The target is the iron donor protein CyaY from a Deltaproteobacteria bacterium.

Target sequence: MSMNEPQFRALVAAALSQIFEQLDALETDDLDPVLSDGVLTCSFEGGGTFVLSQQVPARELWLSANFTAWHFCWDDAQKSWTERDSKEPMAPLLSRLFAEKLKRPVRLTA

Starting minibinder: NPFDIEEAKANARSDAEFIEWLFYQIYQLEEQMEEALAAAGPGDREEIRAFYRSEIRKLLEEIQEFLARR

Structure prediction before any mutation:
């Protein structure tokens, strides 16, 4: 059963805010996170941008990174986001991508 | 379509709204790909995937280009 739009937008806002705060807390010149209206953009000093955006009709969070797209669905039983196809949890997946891009350990929770 | 993208950019009320619109175009392409794959015989599937992946890649590039310019 699909969640309604207000419930989805609230989950997105919480997830994006949590990820934003953790990235901002790194206080590094290599990364500039900006959160606006359901879209989190993360620009890197070396070039490129990771974008995490709500996809309201699908009830998903979409990630564009390294010219690849991932689709995260809310798993209400586990209270977490998981990738639609691989079932990989979002937080470890994001942690891996940011760590590779920044060339340093990154541990995100969401 | 470059003209549709320029029109959407002009009509968007914010960068976030335009980015969300670009992701929505990718969503529509993925739905179209699934429909095409469901209708296709086994020999056609790889060509169908290649076509849609190429179109999706162009939109992922548009997201990057837009963010690089703002």
């Amino acid at each position: 059963m699909s969640m309604n739009e207000p419930q989805f937008r609230a989950l997105v806002a919480a997830a994006l805010s949590q990820i934003f705060e953790q990235l901002d807390a790194l206080e590094t010149d290599d990364l500039d996170p900006v959160l606006s209206d359901g879209v989190l953009t993360c620009s890197f000093e070396g070039g490129g941008t990771f974008v995490l955006s709500q996809q309201v009709p699908a009830r998903e969070l979409w990630l564009s990174a390294n010219f690849t797209a991932w689709h995260f669905c809310w798993d209400d039983a586990q209270k977490s986001w998981t990738e639609r196809d691989s079932k990989e949890p979002m937080a470890p997946l994001l942690s891996r991508l940011f760590a590779e891009k920044l060339k340093r350990p990154v541990r995100l929770t969401a | 379509n470059p003209f549709d993208i320029e029109e959407a950019k002009a009509n968007a009320r914010s960068d976030a709204e335009f980015i969300e619109w670009l992701f929505y175009q990718i969503y529509q392409l993925e739905e179209q790909m699934e429909e095409a794959l469901a209708a296709a015989g086994p020999g056609d599937r790889e060509e169908i995937r290649a076509f849609y992946r190429s179109e999706i890649r162009k939109l992922l590039e548009e997201i990057q280009e837009f963010l690089a310019r703002r």

All structures and binding outcomes here are computed predictions, with no laboratory measurement behind them.

The first design makes the edits I19V/L22V in the binder's second helix, and predicted affinity rises. I19 rests against the target's V39, while the smaller valine sits against both V39 and V51, a hydrophobic patch on the target's strands. Binder position 22 makes no lasting contact before or after. Nearby, the binder's A16 picks up target D37, while its E20 and F23 let go of target Q54 and V51, respectively. Less bulk may let the helix settle differently, though neither edit can be credited alone. This design becomes the reference, the best so far and the base for further edits.

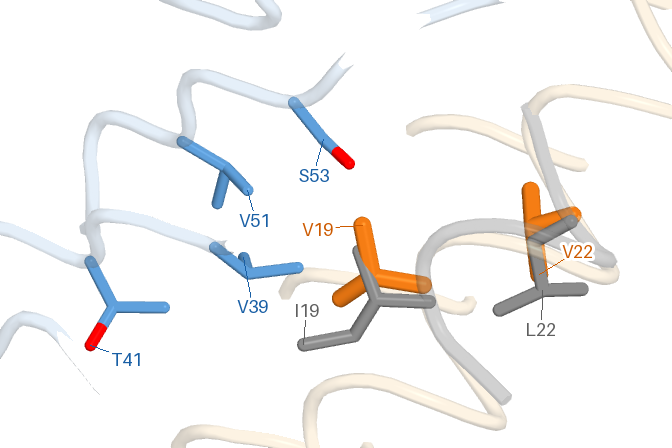
I19V/L22V near target V39, T41, V51 and S53, with old side chains in gray, new ones in orange and target residues in blue. Each close-up shows one of several predicted models, with close polar atoms joined by dashes; the text follows the consensus of the predictions, so the two can differ.

With V19H/E30L, predicted affinity falls sharply. The binder cannot be placed reliably, so only the old contacts offer clues. Histidine puts a larger, polar ring where valine meets target V39 and V51. Leucine removes the carboxylate with which E30 hydrogen bonds to target H71 and forms a salt bridge with R84. Either change could be costly.

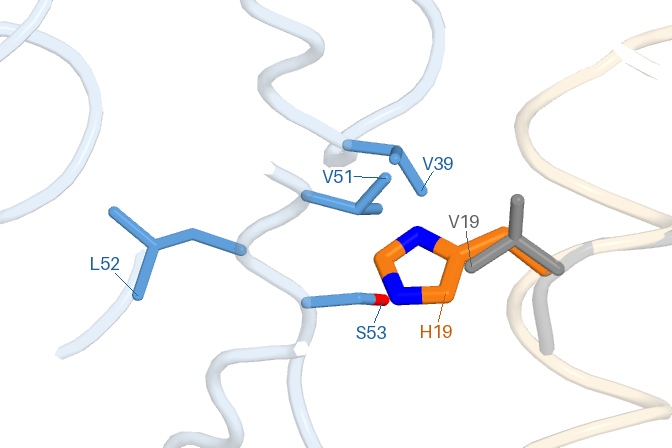
V19H laid onto the reference pose, beside target V39, V51, L52 and S53.

R57W/L67N, in the third helix, is strongly disfavored by the calculation. Tryptophan lies against the target's F67, as arginine does. Asparagine, however, only grazes target T49, where leucine makes a steady contact, and the binder's Q64 loses its hydrogen bond to the T49 backbone. A small polar residue may loosen this end of the helix, although the bulky tryptophan could also contribute.

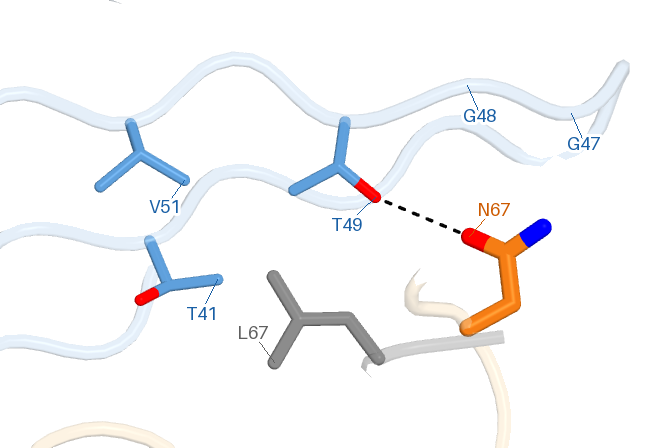
L67N beside target T41, G48, T49 and V51.

The pair V19I/F23K is predicted to destabilize the complex. The restored isoleucine touches target V51 but loses V39. F23 lays its ring against target S53, W62 and S64; lysine keeps W62 and adds hydrogen bonds to S53 and the Q54 backbone, but gives up S64. The binder's Y24 and Y27 also lose some of their packing. The new hydrogen bonds may be poor compensation for a broad aromatic surface.

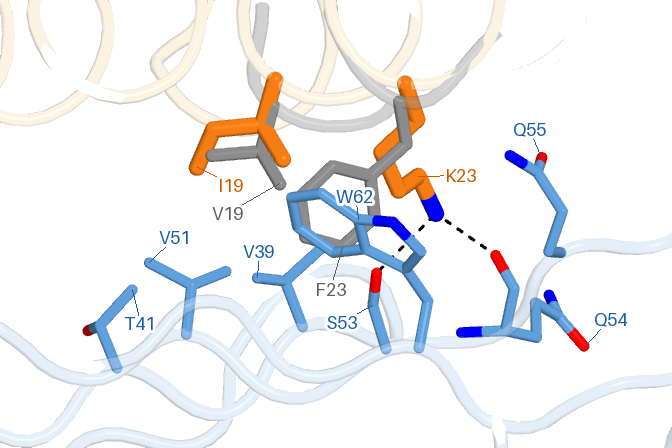
V19I/F23K among target V39, V51, S53, Q54, Q55 and W62.

F23Y/E61D brings a large fall in predicted affinity. Tyrosine retains the phenylalanine's contacts and adds hydrogen bonds to target S64 and the V51 backbone. Aspartate still touches target F67, as glutamate does, although the binder's Q64 slips off that ring. These contacts do not explain so large a drop. One possibility is that stripping water from the new hydroxyl costs more than its bonds repay.

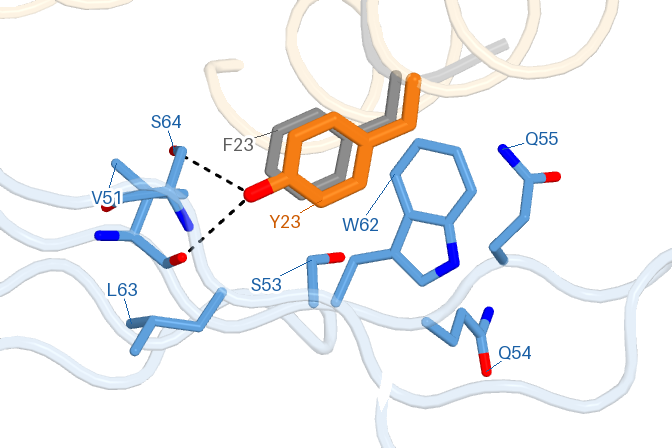
F23Y with target V51, S53, Q55, W62 and S64.

The calculation strongly disfavors I63V/Q64M. Position 63 only brushes target V51 with either side chain. Methionine preserves the glutamine's packing against target T49 and F67, but has no amide to hydrogen bond with the T49 backbone. The binder's L60 also loses touch with target F67. The missing hydrogen bond is a plausible cause, suggesting that filling this space is not enough.

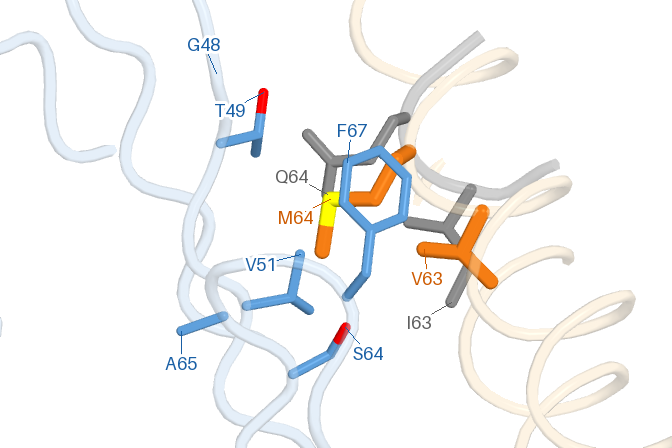
I63V/Q64M near target T49, V51, S64 and F67.

R57V/L67Y leaves predicted affinity about where it is. Valine hardly reaches the target's F67, which the longer arginine leans on. Tyrosine, meanwhile, spreads across target T41, T49 and V51, where leucine covers only T49. A gain at one site may offset a loss at the other, or both may matter little. The reference stays the same.

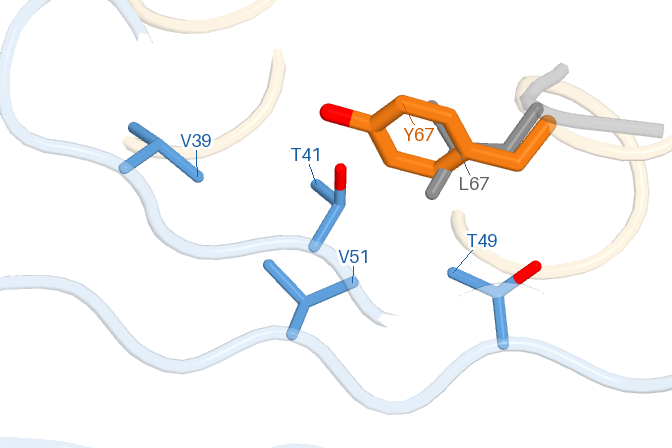
L67Y next to target V39, T41, T49 and V51.

Predicted affinity falls with R57I/Q64E. Like valine, isoleucine at 57 makes only glancing contact with target F67. Glutamate at 64 hydrogen bonds to the backbone of target G48 and T49, but its packing shifts from T49 and F67 to G48, and the binder's L67 comes off T49. Since a short branched residue at 57 is tolerated in the previous design, suspicion leans toward the new charge at 64.

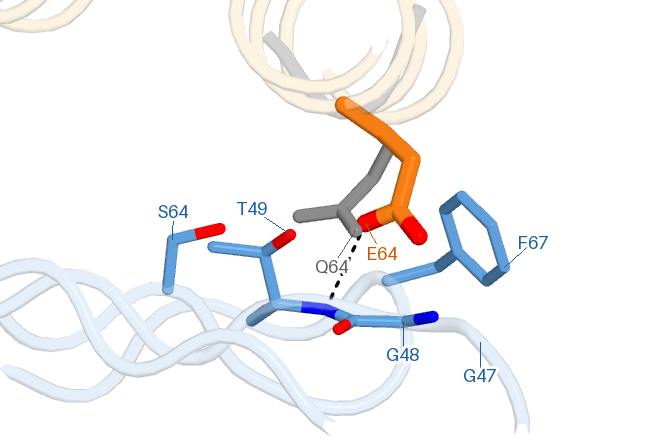
Q64E beside target G47, G48, T49 and F67.

E20Y/I26M is predicted to stabilize the complex. In the reference, E20 simply rests on target V39. Tyrosine keeps that contact and reaches the adjoining target loop, hydrogen bonding to the backbone of D37 and G38. It also removes a negative charge near the acidic D37, which may help. Methionine at 26 lies against target W62 as isoleucine does, and the binder's E30 now touches that ring too. The tyrosine offers the more visible explanation, but the edits are not tested separately. Both join I19V/L22V in the new reference.

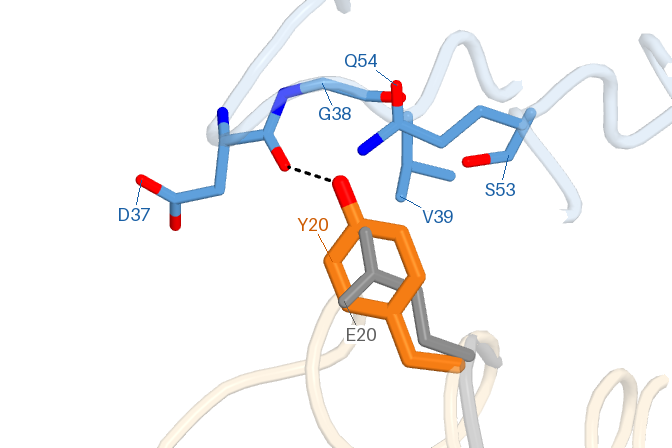
E20Y with target D37, G38, V39, S53 and Q54.

P2Y/Q32E makes little difference to predicted affinity. Binder position 2 is in the first helix and position 32 in the second, and neither holds a contact with the target before or after editing. That probably explains why an added ring and an added charge have so little effect. Neither is kept.

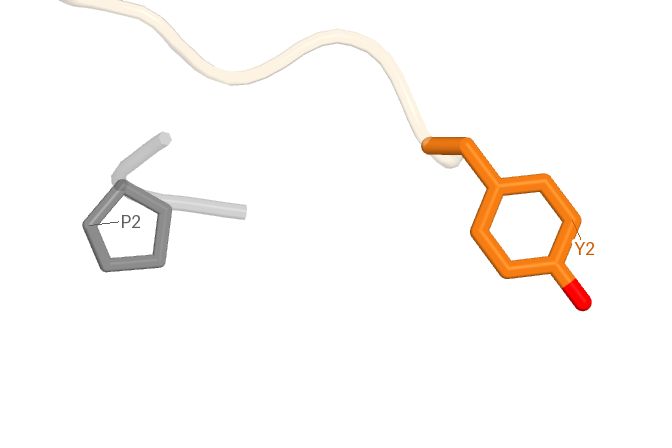
P2Y with the old binder laid onto the new pose and no target residue close enough to draw.

The calculation is about indifferent to E47A/I63L. Binder position 47 stays out of the interface, and leucine at 63 skims target V51 and S64 just as isoleucine does. The binder's Y24 loses its contact with target P57 at no evident net cost. The reference is unchanged.

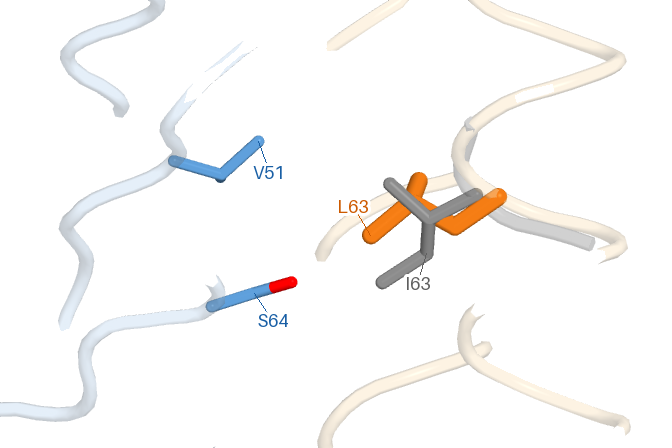
I63L near target V51 and S64.

With M26L/E61Q, predicted affinity falls. Both positions keep their target partners, W62 for 26 and F67 for 61. The changes appear elsewhere in the binder: Y20 gains a hydrogen bond to target Q54, but F23 loses its backbone hydrogen bond to Q55, and Y24 and Y27 lose packing against target P57 and Q55, respectively. A small shift of the second helix may be responsible, though the contacts do not say which edit would drive it.

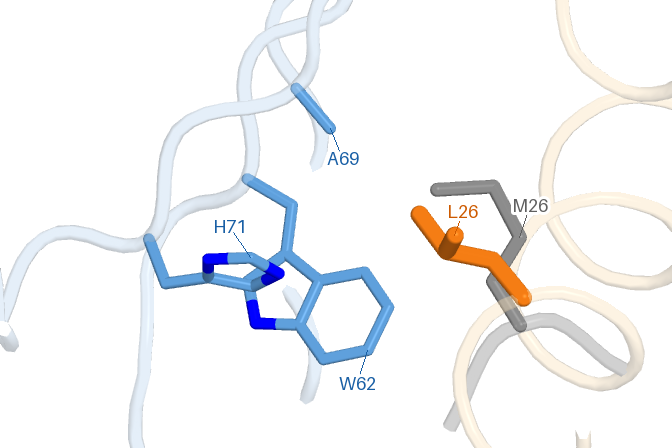
M26L beside target W62, A69 and H71.

D44E/I63L is predicted to leave the complex about as stable as the reference, and is not carried forward. Neither acid at binder position 44 engages the target, and position 63 again sits at the fringe of target V51 and S64. Two similar results with I63L suggest that the two isomers are nearly interchangeable here.

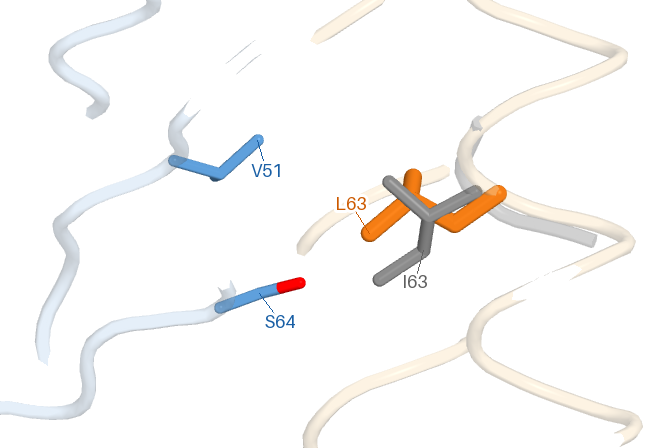
I63L in this design, with target V51 and S64.

E30N/L67Y is predicted to destabilize the complex greatly. The shorter, neutral asparagine scarcely reaches target W62, H71 and R84, losing the glutamate's hydrogen bond and salt bridge. Tyrosine at 67 again extends from target T49 onto T41 and V51, while the binder's Y20 loses its hold on target D37 and V39. L67Y is tolerated alongside R57V on the earlier reference, so E30N is the likelier cause.

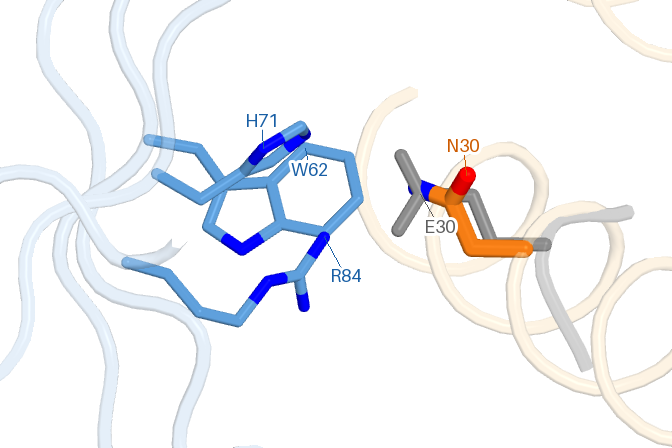
E30N facing target W62, H71 and R84.

E30S/I63L is disfavored by the calculation. Serine keeps none of the glutamate's contacts with target W62, H71 and R84, while position 63 remains marginal. Because I63L appears in two designs with little net effect, the loss most likely comes from position 30. Glutamate seems to supply both the length to reach this patch and the charge to pair with its arginine.

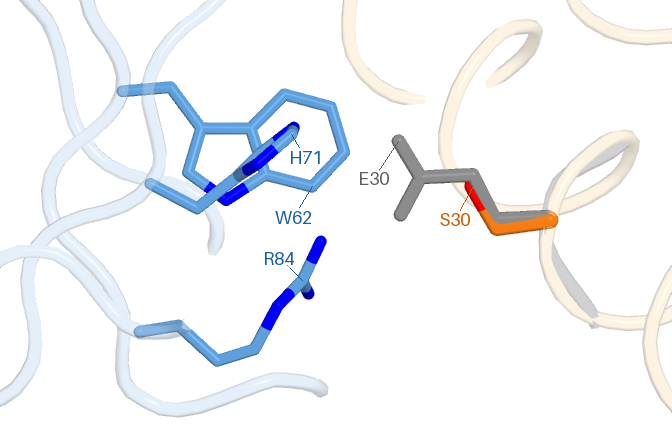
E30S with target W62, H71 and R84.

Predicted affinity drops steeply for L60I/I63A. No dependable bound arrangement emerges, so the new contacts are unknown. In the reference, L60 nestles against target F67, T68 and A69, and I63 lightly touches V51 and S64. Isoleucine branches closer to the backbone than leucine and may fit that site poorly, while alanine at 63 removes bulk that could support the binder's own fold.

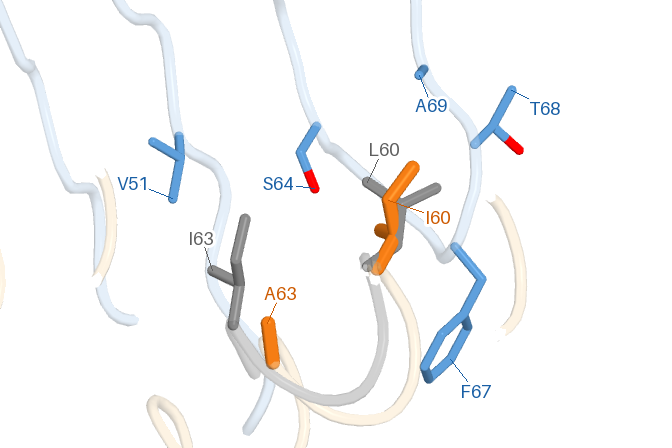
L60I/I63A with target V51, S64, F67, T68 and A69.

A16T/Q64E lowers predicted affinity. Threonine keeps the alanine's contact with target V39 but loses D37. Glutamate retains the glutamine's contacts with target F67 and the T49 backbone, and adds a hydrogen bond to the G48 backbone, so the contacts alone do not account for the drop. Both designs containing Q64E are disfavored, hinting at a cost for partly burying its charge, though neither isolates the edit.

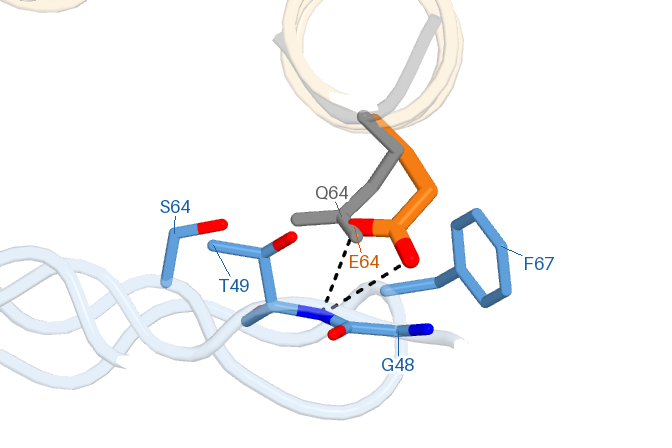
Q64E among target G48, T49, S64 and F67.

The best design overall carries I19V/E20Y/L22V/I26M. The calculation favors it over the starting binder and models its interface with confidence.

Its sequence is: NPFDIEEAKANARSDAEFVYWVFYQMYQLEEQMEEALAAAGPGDREEIRAFYRSEIRKLLEEIQEFLARR

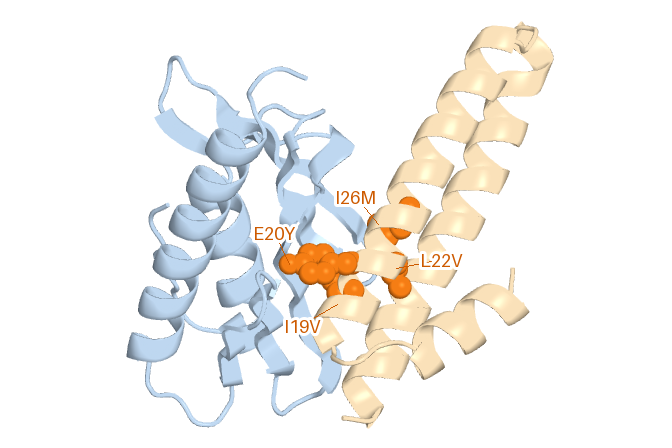
The whole final complex, with the target in pale blue, the binder in pale orange and side chains that differ from the start as orange spheres.

Against CyaY, the predictions favor a binder whose second helix combines hydrophobic packing with polar contacts at either end. At one end, small A16 and V19 sit on the target's V39, and Y20 reaches the backbone of the target's D37–G38 loop. In the middle, phenylalanine at 23, methionine at 26 and tyrosine at 27 gather around target W62. At the other end, glutamate at 30 pairs with target H71 and R84, and every design that replaces it is disfavored. On the third helix, the predictions favor keeping L60 and E61 against target F67, and a neutral glutamine at 64 bonded to the target's T49 backbone.

There appears to be some freedom away from the interface, for leucine at 63, and for valine at 57 paired with tyrosine at 67. The predictions argue against a shorter, uncharged residue at 30, histidine at 19, lysine or tyrosine at 23, methionine or glutamate at 64, and the pairs R57W/L67N, M26L/E61Q and L60I/I63A. Since all edits come in pairs, preferences at single positions remain inferences. Extra hydrogen bonds are an unreliable guide on this surface, as several designs gain them and still lose predicted affinity.